A minibinder on the Cys-Pro-Pro-Cys face of a thiol:disulfide interchange protein

The surface this binder covered was built around a Cys-Pro-Pro-Cys motif, with neighboring loops and helices supplying exposed backbone, aromatic side chains and a scattering of charges. It belonged to a thiol:disulfide interchange protein from Gammaproteobacteria. The binder, 93 residues long, met it mainly with its second helix and third strand. All the structures and outcomes here were computed, and none was measured.

The target sequence: MRKSLFFSLFLCLALSGTVYAEENAAYSVLDKPVASAVQDNETVVEFFSFYCPPCYAFSQDYGIDKAIRESLPPGKKLVKYHAGFLGELGEELTRAWSVAMVLGVEDKVEPLLFDAVQKTRRLKSAEDIPGIFIRAGVYPGEYMRALASKEVAEMTEKQKRLFREYGVTGTPSVYVNGRYRIENSAFQADSVEAFRKSYVAAVNALTDRTDK

The starting binder: MRIEELIRELEELFRELSRRNPGKYRLIISNNGDPDRPKIRLIRSPEASPEDDEEFEELRYLLLEYLKSGGFVVHAMINENGEMIIIVRPRKR

Each candidate was made by substituting residues in the template, the best binder so far, and was then compared with it.

The first candidate combined Ala76Phe and Asn79Ser, both in the third strand, and the predicted consequence was much weaker binding. Ala76 had rested on the target's Pro54, while Asn79 only grazed a nearby loop. The phenylalanine reached the target's Cys52, Pro54 and Leu86 and made a backbone hydrogen bond with Thr171, and the serine held no steady contact. But the binder shifted, and its Glu54 lost salt bridges to the target's Arg121 and Lys124. The ring may have fitted only by displacing the binder.

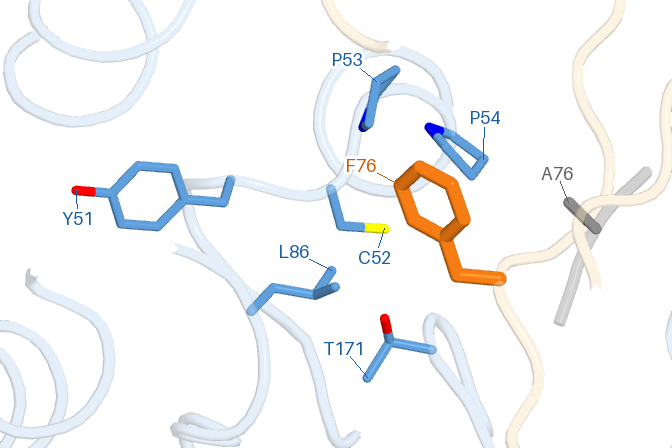
Ala76Phe near the target's Cys52, Pro54, Leu86 and Thr171, with the old binder laid onto the new pose, the old side chain gray, the new one orange and target residues blue. Throughout, dashed lines are the polar contacts of just the one model drawn; the text follows the consensus of the predictions, so the two can differ.

As for Glu57Leu with Asn79Leu, the binder ended up binding far worse in the prediction. Glu57, in the second helix, had leaned on the target's Tyr51. Leucine might seem a reasonable partner for that ring, but the candidate found no reliable placement, and neither substitution could be singled out.

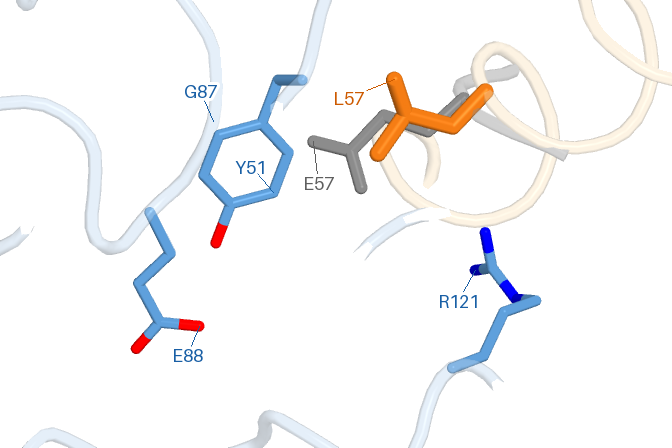
Glu57Leu near the target's Tyr51 and Arg121, with the variant laid onto the template's pose.

For Ala76Leu alone, the computed change in binding was a large decrease. Where alanine had sat against the target's Pro54, leucine left the binder without a dependable pose. This suggested there was little room between the strand and the proline.

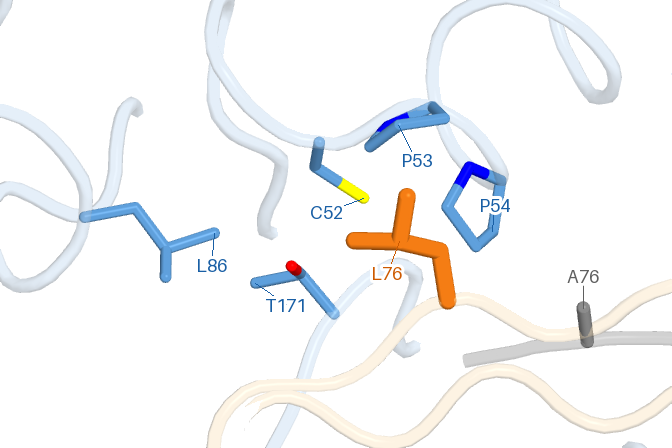
Ala76Leu near the target's Pro53 and Pro54, with the variant laid onto the template's pose.

Introducing Glu54Leu with Asn79Glu gave a steep decline in predicted binding. Leucine could not replace the second helix's salt bridges from Glu54 to the target's Arg121 and Lys124, and glutamate brought a charge to the third strand. With no trustworthy pose to inspect, the cause stayed open.

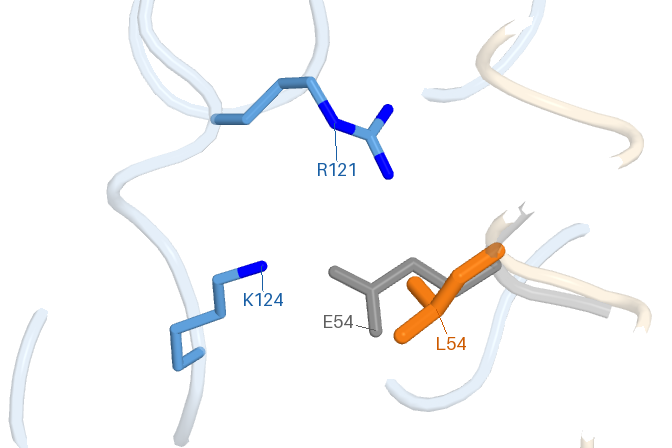
Glu54Leu near the target's Arg121 and Lys124, with the variant laid onto the template's pose.

The modelled effect of Glu58Met with Ala76Met was unfavorable. In the second helix, Glu58 had lain against the target's Arg121, and its replacement touched nothing consistently. Met76 packed on the target's Pro53 and Pro54 and made a backbone hydrogen bond with Thr171, but in a different pose. That again fitted crowding at position 76, although the lost glutamate may have contributed.

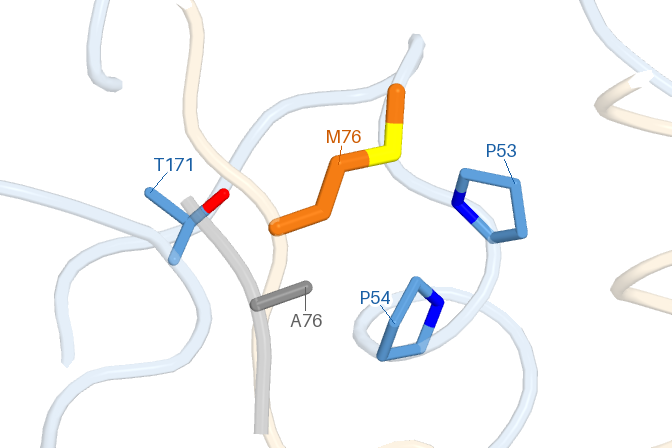
Ala76Met near the target's Pro53, Pro54 and Thr171, with the old binder laid onto the new pose.

When the binder took on Glu54Leu and Met84Phe, the predicted result was a severe loss of binding. Met84, in the fourth strand, had also packed on the target's Pro54, and a rigid ring may have fitted there less easily than a flexible chain. The candidate had no convincing pose, however, and Glu54Leu could equally have been responsible.

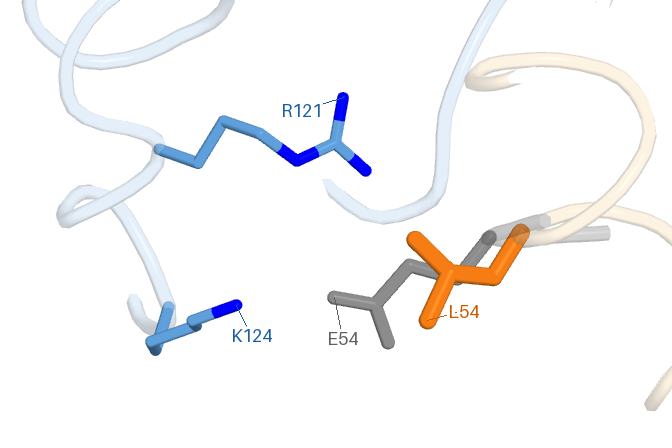
Glu54Leu beside the target's Arg121 and Lys124.

Pairing Tyr61Phe with Val73Leu left predicted binding about where it was. In the second helix, Phe61 kept the tyrosine's contacts with the target's Gln118 and Lys119 and added Pro53. In the third strand, Leu73 added the target's Val192 to Asp190 and Ser191. The binder's His75 meanwhile lost the target's Phe187, so gains and losses may have balanced. The template stayed unchanged.

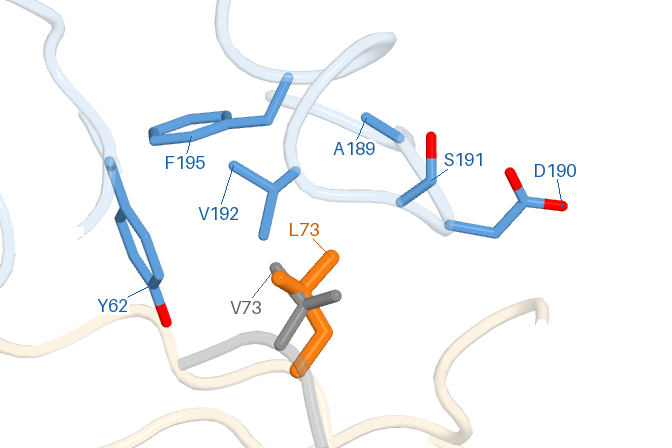
Val73Leu near the target's Asp190, Ser191 and Val192.

With Leu64Ile, the binder was expected to bind about as well as before. Both isomers packed from the second helix onto the target's Pro53 and Pro54, a nonpolar patch that apparently accepted either shape. The salt bridge to the target's Arg121 passed from the binder's Glu54 to Glu58, and the substitution was not kept.

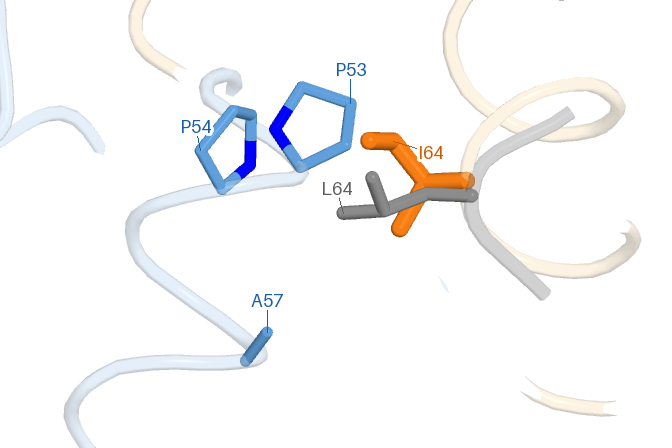
Leu64Ile beside the target's Pro53, Pro54 and Ala57.

For Asn79Asp, the computed change in binding was a decrease. Like asparagine, aspartate only brushed the target's Phe85, Thr169 and Gly170. Farther away, the binder's Phe72 gained contacts while its Glu54 let go of the target's Arg121. A charge with no partner may have been unwelcome, but the local contacts did not explain the result.

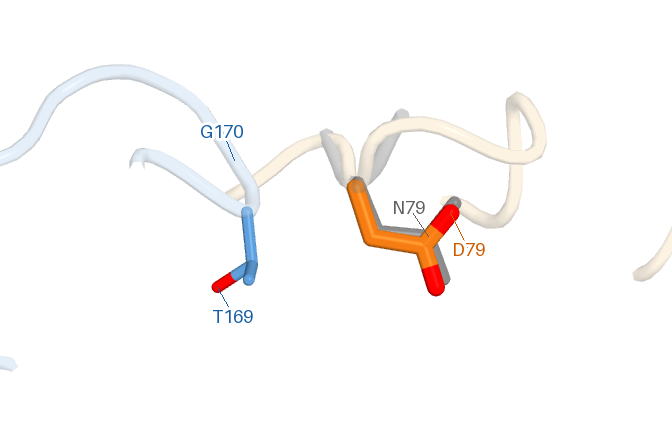
Asn79Asp beside the target's Thr169 and Gly170.

Introducing Glu57Gln and Met84Tyr brought a sharp drop in predicted binding. The binder's original residues had touched the target's Tyr51 and Pro54, respectively, and the candidate could not be placed with confidence. An aromatic ring at position 84 had now fared badly twice, though never on its own.

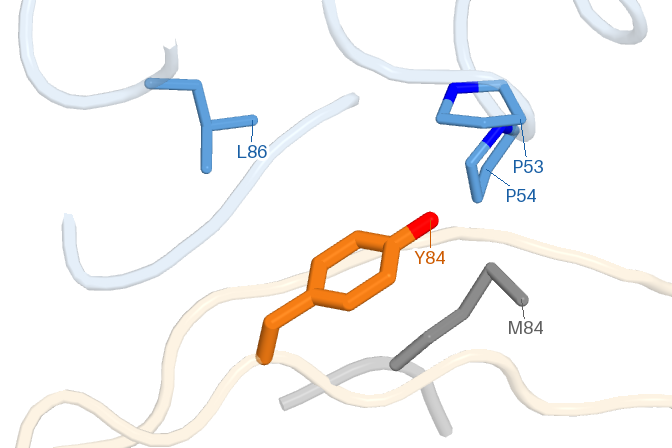
Met84Tyr near the target's Pro53, Pro54 and Leu86, with the variant laid onto the template's pose.

The modelled effect of Glu54Pro with His75Gln was favorable. In the third strand, His75 had packed on the target's Phe187 and Phe195. Glutamine kept Phe195 and hydrogen-bonded to the backbone of Asn184 and Phe187, a job well suited to its amide. The binder's new proline made no steady contact, but its Glu58 took over the salt bridge to the target's Arg121. Glu54's own salt bridges were therefore dispensable here, and their loss alone probably did not explain the earlier leucine results. Credit could not be divided, and both substitutions entered the template.

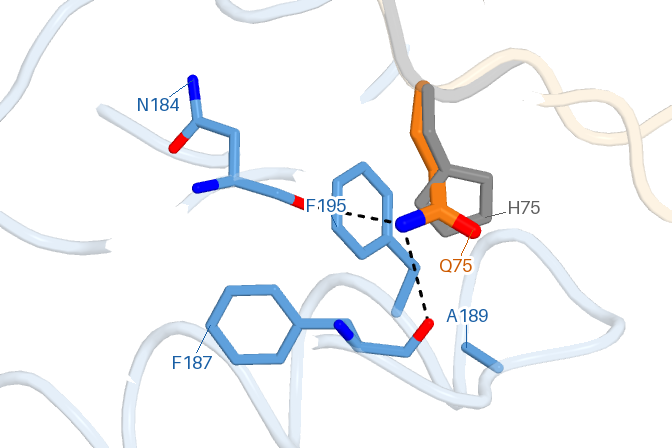
His75Gln among the target's Asn184, Phe187 and Phe195.

When the binder next took on Val74Leu, the result was an improvement in predicted binding. This third-strand position kept its backbone hydrogen bond to the target's Tyr62. Elsewhere, the binder's Met84 gained the target's Pro53, and its Glu65 no longer sat close to the like-charged Asp61 of the target. Leucine made no new contact itself, so it may have helped by subtly reseating the binder. It was carried forward.

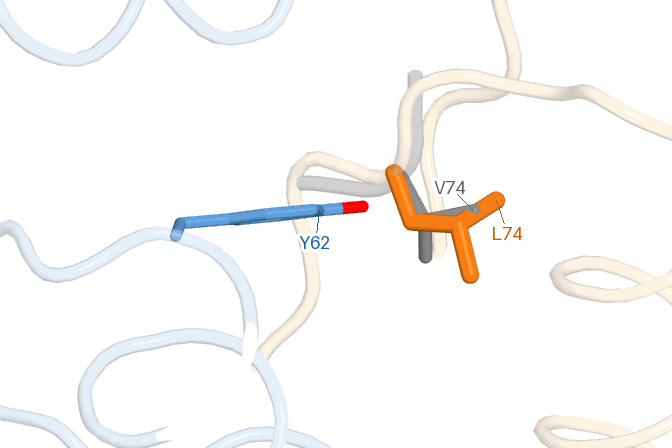
Val74Leu beside the target's Tyr62.

The predicted consequence of Glu57Ser with Glu80Thr was stronger binding. Serine gave up the contact with the target's Tyr51. In the loop after the third strand, Thr80 kept the glutamate's packing and backbone hydrogen bond with the target's Thr169, and added Phe85 and Phe163. A short, uncharged side chain with a methyl group plausibly suited those rings better, though it was not tested alone. Both substitutions joined the template.

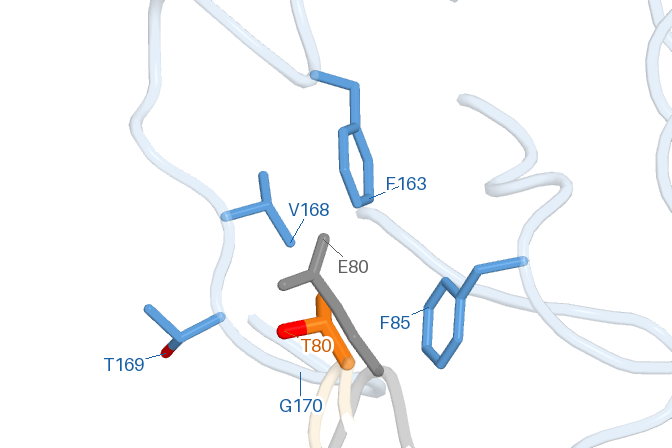
Glu80Thr near the target's Phe85, Phe163 and Thr169.

As for Tyr61Phe by itself, predicted binding ended up much as before. In this template the binder's tyrosine hydrogen-bonded to the backbone of the target's Gln118 and packed on Gln118 and Arg121. Phenylalanine lost that bond but added the target's Tyr51, Pro53 and Val117, apparently an even trade. Tyrosine stayed.

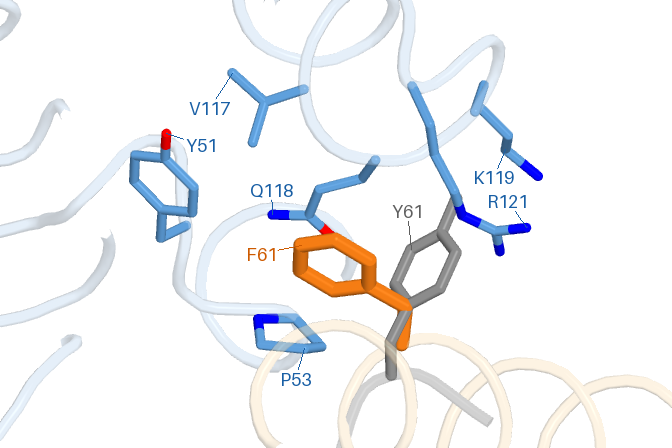
Tyr61Phe among the target's Tyr51, Pro53, Val117, Gln118 and Arg121.

For Asp52Ser, the computed change in binding was essentially nil. This binder loop residue had only skimmed the target's Gly87 and Glu88, and serine made no lasting contact. Little seemed to be at stake, and the template stood.

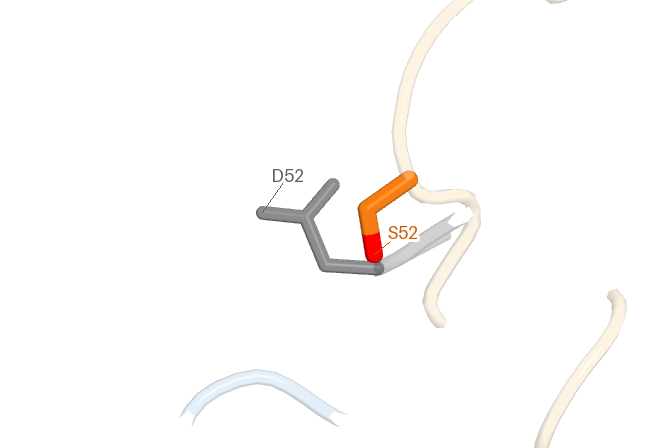
Asp52Ser, with the old binder laid onto the new pose and no target residue close enough to be drawn.

Introducing Ile78Pro caused a large decline in predicted binding. From the third strand, Ile78 had packed on the target's Cys52, Pro54 and Leu86 while pairing its backbone with Thr171. Proline lacks a backbone NH and fits poorly in most strand positions, so it probably disrupted both roles. No credible pose emerged.

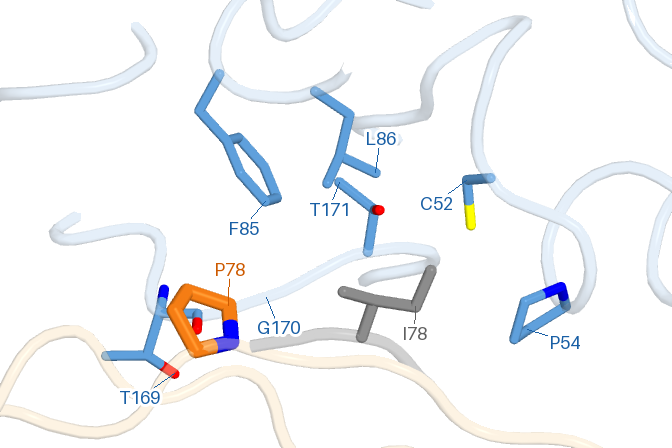
Ile78Pro near the target's Cys52, Pro54, Leu86 and Thr171, with the variant laid onto the template's pose.

The modelled effect of Glu51Pro was neutral. Neither residue held a steady contact from this binder loop, which probably explained why proline was tolerated here. It was not adopted.

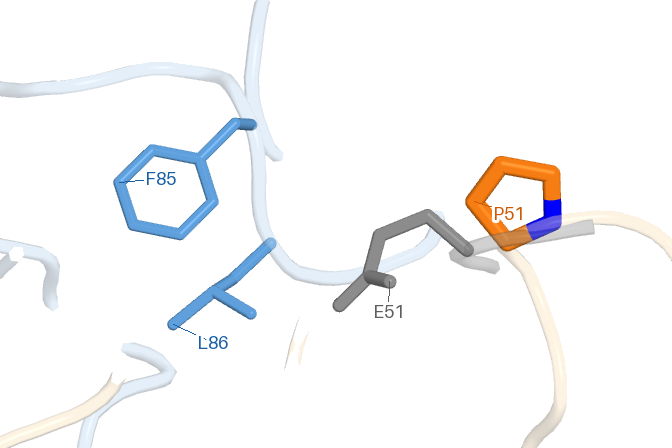
Glu51Pro near the target's Phe85 and Leu86.

When the binder took on Glu9Arg and Tyr61Phe, predicted binding did not appreciably change. Position 9, in the first helix, had no steady target contact with either charge. Phe61 again exchanged the hydrogen bond to the target's Gln118 for wider packing, while the binder's Thr80 lost the target's Phe163. Neither substitution was kept.

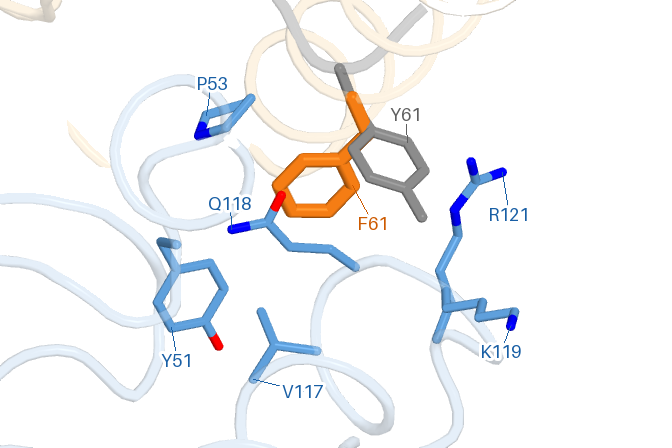
Tyr61Phe near the target's Tyr51, Pro53, Gln118 and Arg121.

The best design carried Glu54Pro, Glu57Ser, Val74Leu, His75Gln and Glu80Thr. It was predicted to bind far better than the starting binder, with a confidently modelled interface.

Its sequence: MRIEELIRELEELFRELSRRNPGKYRLIISNNGDPDRPKIRLIRSPEASPEDDPEFSELRYLLLEYLKSGGFVLQAMINTNGEMIIIVRPRKR

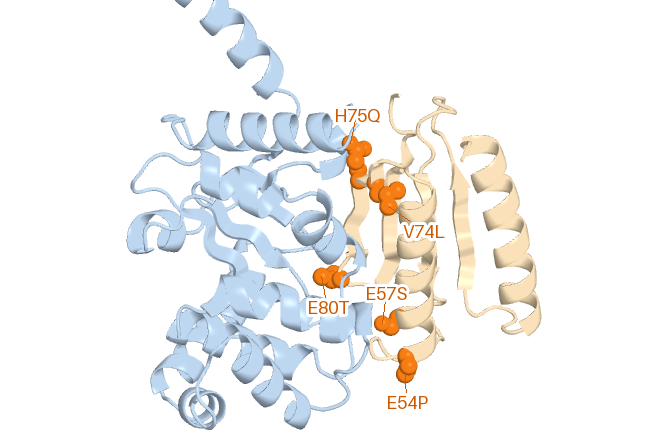
The whole final complex, with the target pale blue, the binder pale orange and side chains that differ from the start shown as orange spheres.

For this target, the predictions favored a binder strand that combined backbone hydrogen bonds with close nonpolar packing. The binder's Ile78 and Thr80 paired with the target's Thr171 and Thr169, while its Leu64, Ala76, Ile78 and Met84 surrounded the target's Pro54. They favored a small residue at binder position 76, a hydrophobic one with an intact backbone NH at 78, leucine or isoleucine at 64, and leucine over valine at 74. With less certainty, since each arrived in a pair, they favored an amide at 75 to reach the target's backbone and threonine at 80 beside its phenylalanines. Either tyrosine or phenylalanine served at 61, and the binder's Glu58 and Lys68 supplied opposite charges for the target's Arg121 and Asp61.

The predictions argued against bulk at binder position 76, proline at 78 and aspartate at 79. Aromatic rings at 84 and leucine at 54 were also suspect, though seen only alongside other substitutions.